# Reading a minibinder interface, substitution by substitution

The target is a helicase associated domain-containing protein from Streptomyces.

Target sequence: MLGNKPLEEPSAAPAAGRAARGRPSKAQQAFQRGLTALAQWVEREGARPVPCGHAEEIAVDGETDPVVVKLGVWISNIRARRDKLTQEQLEALRELGVERA

Starting binder: SREEFKRRLIRMMLEEGKKVSSPEEVDRLNAEMYREAEEYVKRELGGVDQDAVFLLLEEITQEPEVDALWIRIANQ

All structures and binding changes here are computed predictions, not experimental observations.

## Trial 1: I71S

Does I71S make binding tighter, looser or the same?

Prediction: about the same, so the starting design remains the reference, the best design so far. In binder helix 4, I71 only grazes target G53, and the smaller, polar serine makes no lasting contact. There seems to be little to lose here.

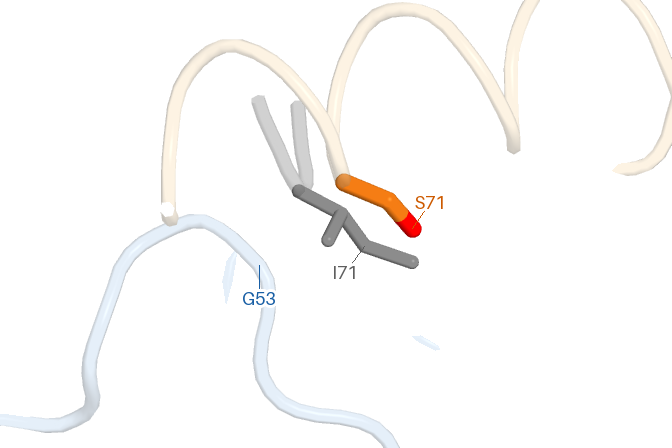
I71S near target G53, with the old side chain in gray, the new one in orange and target residues in blue. These views use one predicted model apiece and draw its polar contacts as dashes; a bond that most other predictions lack is treated as absent in the text.

## Trial 2: Y34E+D67E

Would dropping Y34E+D67E mean missing a better binder?

Prediction: no, binding declines, and the reference stays. In helix 2, E34 keeps the tyrosine's packing against target R81 and adds salt bridges to R81 and K84. In helix 4, E67 preserves the aspartate's packing and salt bridge with target K70.

Binder Q50 gains hydrogen bonds to R81, while binder F54 loses its packing there. That loss may outweigh the new polar contacts, but neither substitution is tested alone.

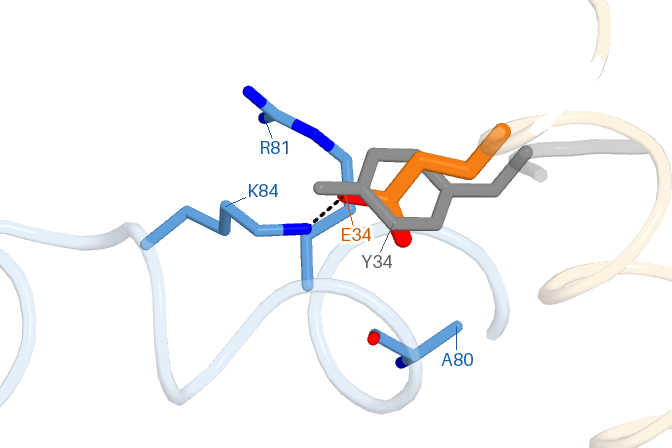
Y34E beside target A80, R81 and K84.

## Trial 3: L57H

Is L57H likely to gain or lose affinity?

Prediction: a large gain, making this the new reference. L57, in helix 3, has no stable target contact, whereas histidine rests against target N77. Binder T61 also gains a hydrogen bond to N77, and binder W70 now packs against target S76. A polar ring plausibly suits the asparagine's amide better than leucine does, helping its neighbours settle too.

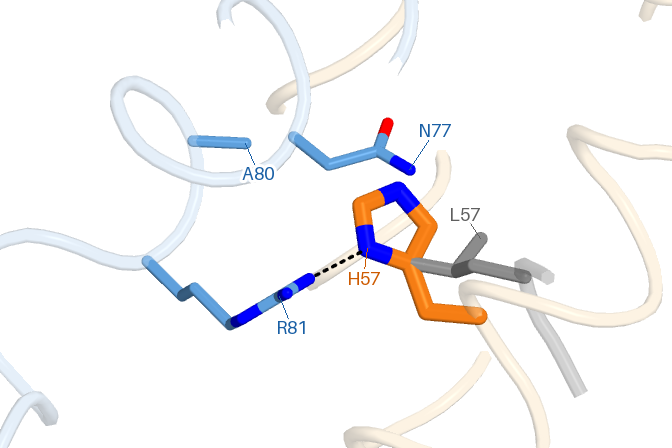
L57H with target N77, A80 and R81.

## Trial 4: V26R

What is the verdict on V26R: tighter, looser or unchanged?

Prediction: much looser, so it is set aside. V26, in helix 2, makes no persistent contact in the reference. Arginine reaches target C52 but brings its positive charge close to target R79, and repulsion is a likely cause. Binder N30 gains a hydrogen bond to the backbone of target S76, and binder A74 replaces I73 against C52, evidently without compensating.

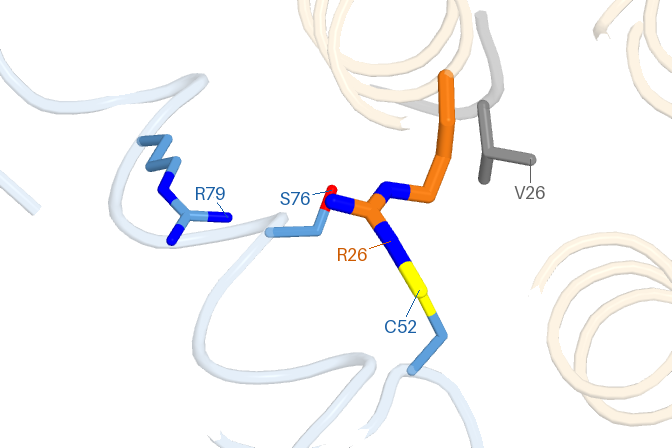
V26R with target C52, S76 and R79.

## Trial 5: E58G+T61I

If we skip E58G+T61I, do we miss a better binder?

Prediction: no, binding falls sharply, and we keep the reference. Both E58 and T61, in helix 3, hydrogen-bond to target N77, and T61 also packs against it. Neither replacement side chain can form such a bond, and glycine can destabilize a helix. The variant has no reliably modelled binding position, so these explanations remain inferences.

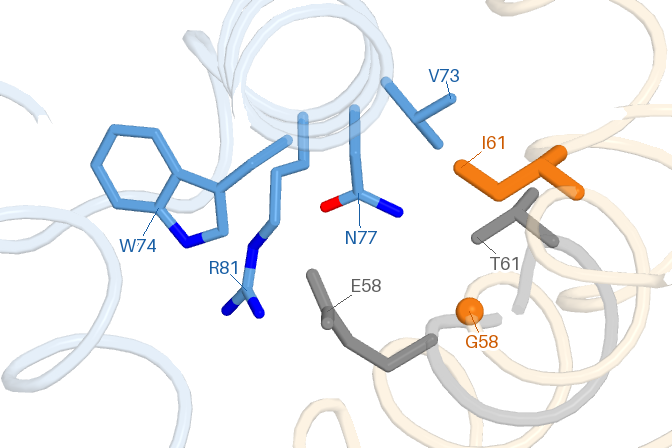
E58G+T61I with target V73, W74, N77 and R81.

## Trial 6: Y34L+F54Y

Should we expect Y34L+F54Y to raise or lower affinity?

Prediction: lower, so neither is kept. L34 contacts target A80 and R81, where tyrosine lay against R81 and K84. In helix 3, F54 nestles among target A27, A30, F31 and R81; Y54 adds a hydrogen bond to target W74 but loses A30.

The binder's D67 salt bridge and W70 packing on target S76 also disappear, though binder N30 gains packing on S76. The added hydroxyl may fit poorly in this largely nonpolar patch, but Y34L could also be responsible.

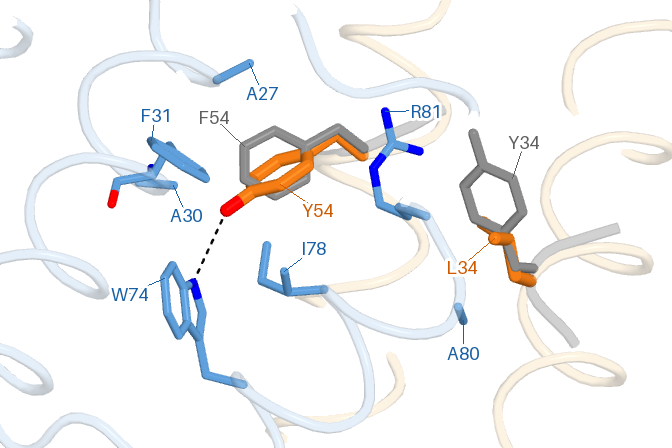
Y34L+F54Y among target A27, A30, F31, W74, I78, A80 and R81.

## Trial 7: Q50W

Tighter, looser or the same with Q50W?

Prediction: far looser, and the reference stands. In helix 3, both glutamine and tryptophan lean on target K84. With tryptophan, however, binder E38 loses its salt bridge to K84, F54 loses target F31 and W70 loses target S76, although N30 gains packing on S76. The bulky ring seems to disturb the surrounding fit.

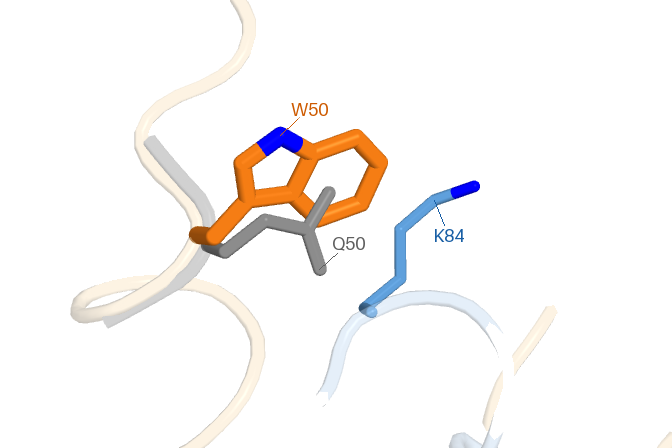
Q50W beside target K84.

## Trial 8: T61V+W70L

Would leaving out T61V+W70L cost us a better binder?

Prediction: no, binding is much weaker, so the pair is discarded. Valine resembles threonine in shape but lacks its hydroxyl: the hydrogen bond to target N77 goes, and V61 only brushes V73 and N77. In helix 4, W70 spans target C52, V73 and S76, while leucine reaches only V73. Binder A74 also displaces I73 as a partner for C52. Either the missing hydroxyl or the missing ring could account for the drop.

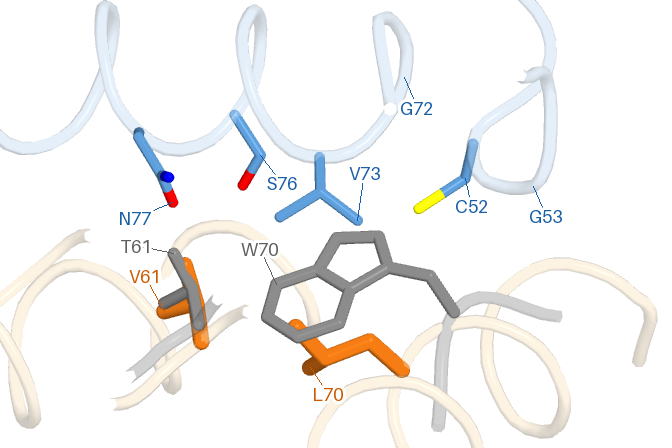
T61V+W70L with target C52, G53, G72, V73, S76 and N77.

## Trial 9: W70Y

Does W70Y stand to gain or lose affinity?

Prediction: it gains, and becomes the reference. Tyrosine retains the packing against target C52, V73 and S76 and adds a hydrogen bond to S76, although binder D67 loses its salt bridge to target K70. An aromatic ring with a polar tip appears well matched to this mixed surface.

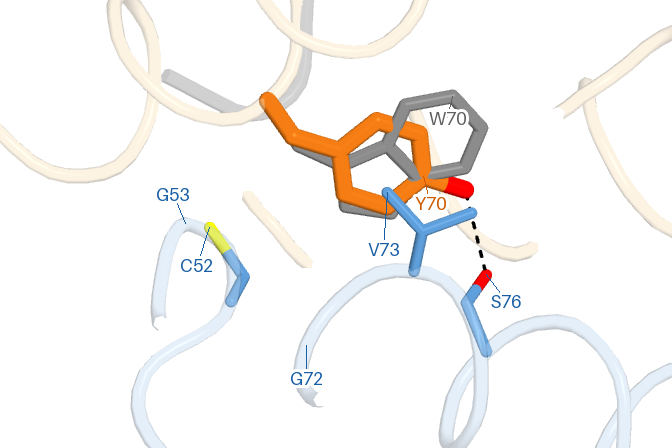
W70Y with target C52, G53, G72, V73 and S76.

## Trial 10: K42L

Does K42L tighten binding, loosen it or leave it alone?

Prediction: essentially no change, so K42 stays. Neither lysine nor leucine at this helix 2 position engages the target consistently, which probably explains why removing the charge matters so little.

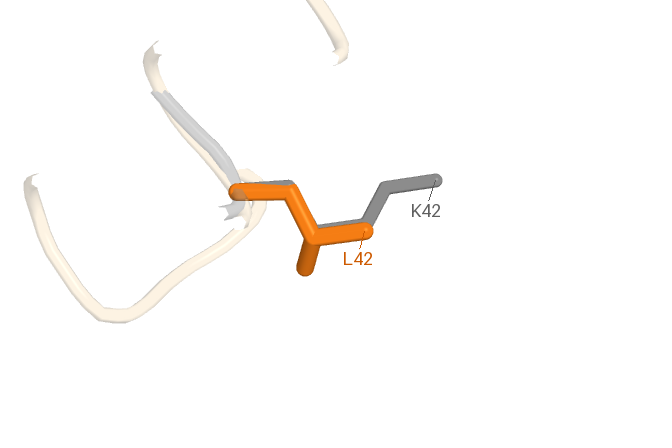
K42L, with no target residue close enough to be drawn.

## Trial 11: V26R

With Y70 now in place, would passing over V26R mean missing a better binder?

Prediction: no, binding drops steeply, and the reference holds. Valine only skims target S76. Arginine again touches target C52 and sits near the like-charged R79, while binder Y70 picks up target G72. Seeing the same penalty in both backgrounds supports repulsion as the explanation.

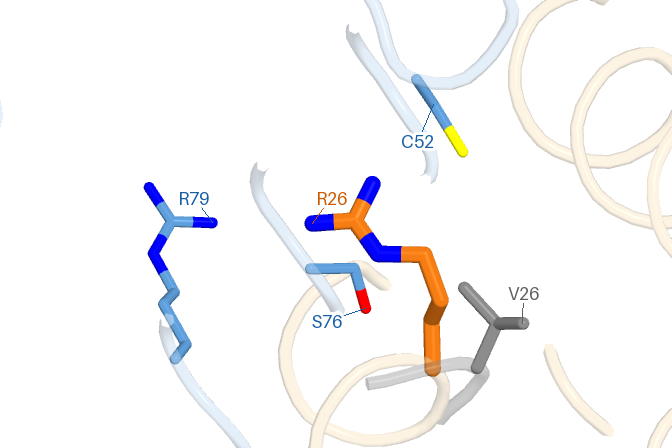
V26R beside target C52, S76 and R79.

## Trial 12: N30V

Is affinity likely to rise or fall with N30V?

Prediction: it falls a long way, so N30 is retained. From helix 2, the asparagine hydrogen-bonds to target S76 and N77; valine merely presses against them. Binder T61 also loses its packing on N77, though D67 regains its salt bridge. Covering these polar target groups without offering a bonding partner is probably costly.

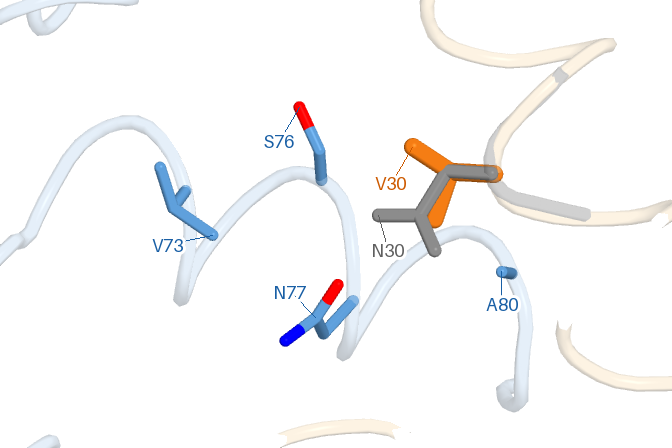
N30V with target V73, S76, N77 and A80.

## Trial 13: Q62G+E63A

What is the call on Q62G+E63A: tighter, looser or the same?

Prediction: tighter, and both substitutions join the reference. Q62, at the end of helix 3, makes a backbone hydrogen bond to target K70 that vanishes with glycine. Position 63, in the following loop, has no regular target contact before or after. The contacts do not explain the gain, and neither substitution can be credited alone.

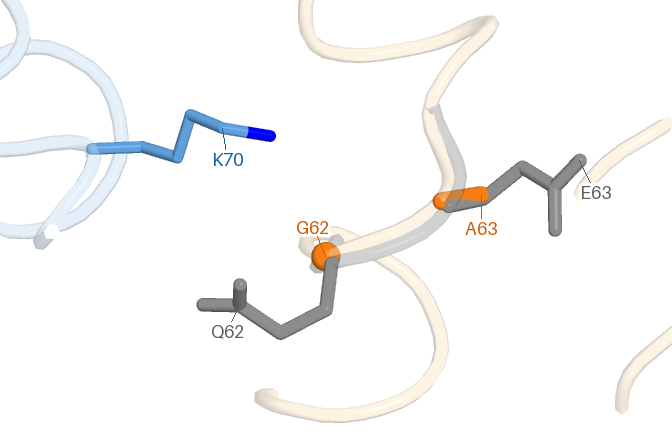
Q62G+E63A near target K70.

## Trial 14: F54K

Would omitting F54K mean overlooking a better binder?

Prediction: no, binding is far weaker, and F54 stays. The phenylalanine fills the patch formed by target A27, A30, F31 and R81. With lysine, no dependable bound arrangement emerges. A flexible, positive side chain is presumably a poor match for nonpolar surface next to an arginine.

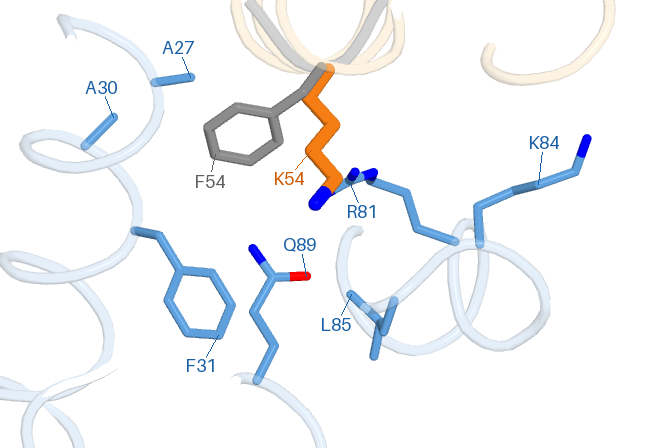
F54K, laid onto the earlier design's pose, with target A27, A30, F31, R81, K84, L85 and Q89.

## Trial 15: D51Q

Is D51Q likely to win or lose affinity?

Prediction: neither, so the reference is unchanged. In helix 3, glutamine keeps the aspartate's contact with target A27 and adds a hydrogen bond to target S25, in a loop. Binder F54 meanwhile loses target F31, so the effects may cancel.

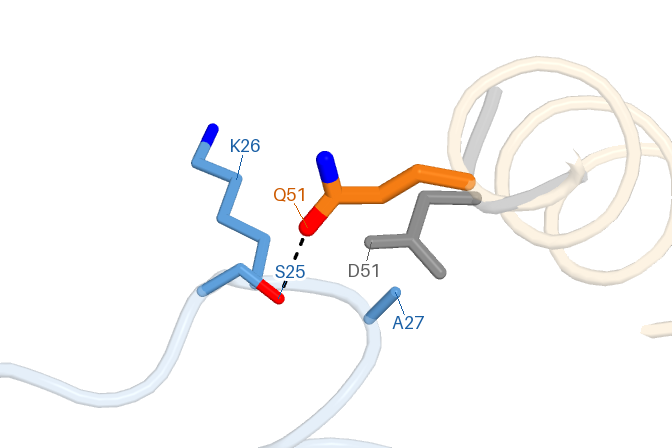
D51Q with target S25, K26 and A27.

## Trial 16: Y34D+A74G

Is binding tighter, looser or the same with Y34D+A74G?

Prediction: about the same, and the pair is not carried forward. D34 still packs on target R81, gives up packing on K84 and forms salt bridges to both. Binder Q50 gains hydrogen bonds to R81, and binder V53 packs against it. In helix 4, position 74 hardly touches target C52 and G53 as either alanine or glycine. As in trial 2, extra salt bridges come with no predicted improvement, though here F54 keeps its contact with R81.

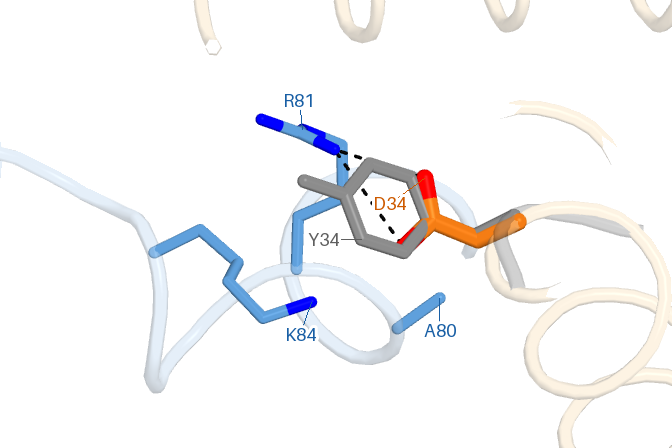
Y34D beside target A80, R81 and K84.

## The resulting design

The best design comes from trial 13 and carries L57H+Q62G+E63A+W70Y. It is predicted to bind far better than the starting binder, with a confidently modelled interface.

Final sequence: SREEFKRRLIRMMLEEGKKVSSPEEVDRLNAEMYREAEEYVKRELGGVDQDAVFLLHEEITGAPEVDALYIRIANQ

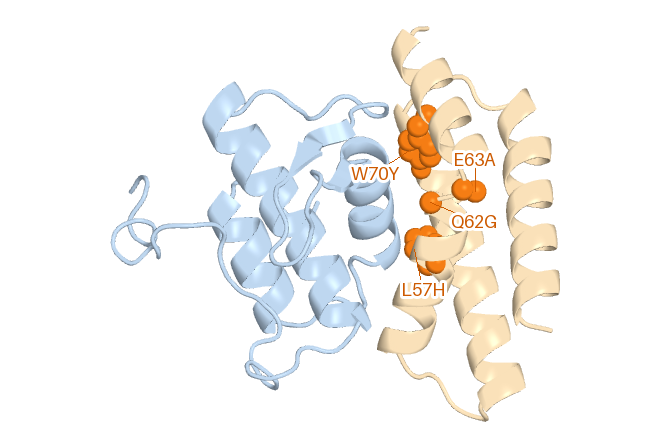
The whole final complex, with the target in pale blue, the binder in pale orange and side chains that differ from the start as orange spheres.

## What this target wants

The predictions favor polar partners around target S76 and N77. Binder N30 hydrogen-bonds to both, E58 and T61 bond to N77, and H57 packs against it. They also favor aromatic rings at binder 54 and 70: phenylalanine against target A27, A30, F31 and R81, and tyrosine across C52, V73 and S76, with its hydrogen bond to S76.

Around these, binder D27, E38 and D67 pair with target R79, K84 and K70 respectively, while binder Y34 and Q50 pack against K84. Binder positions 42, 51 and 71 tolerate the substitutions tried, and G62 with A63 is favored for reasons the contacts leave open.

The predictions argue against positive charge at binder 26 or 54, a bulky ring at 50, and nonpolar replacements for the side chains that hydrogen-bond to S76 and N77. An added salt bridge or hydrogen bond is no guarantee of better predicted binding, especially when existing packing is lost.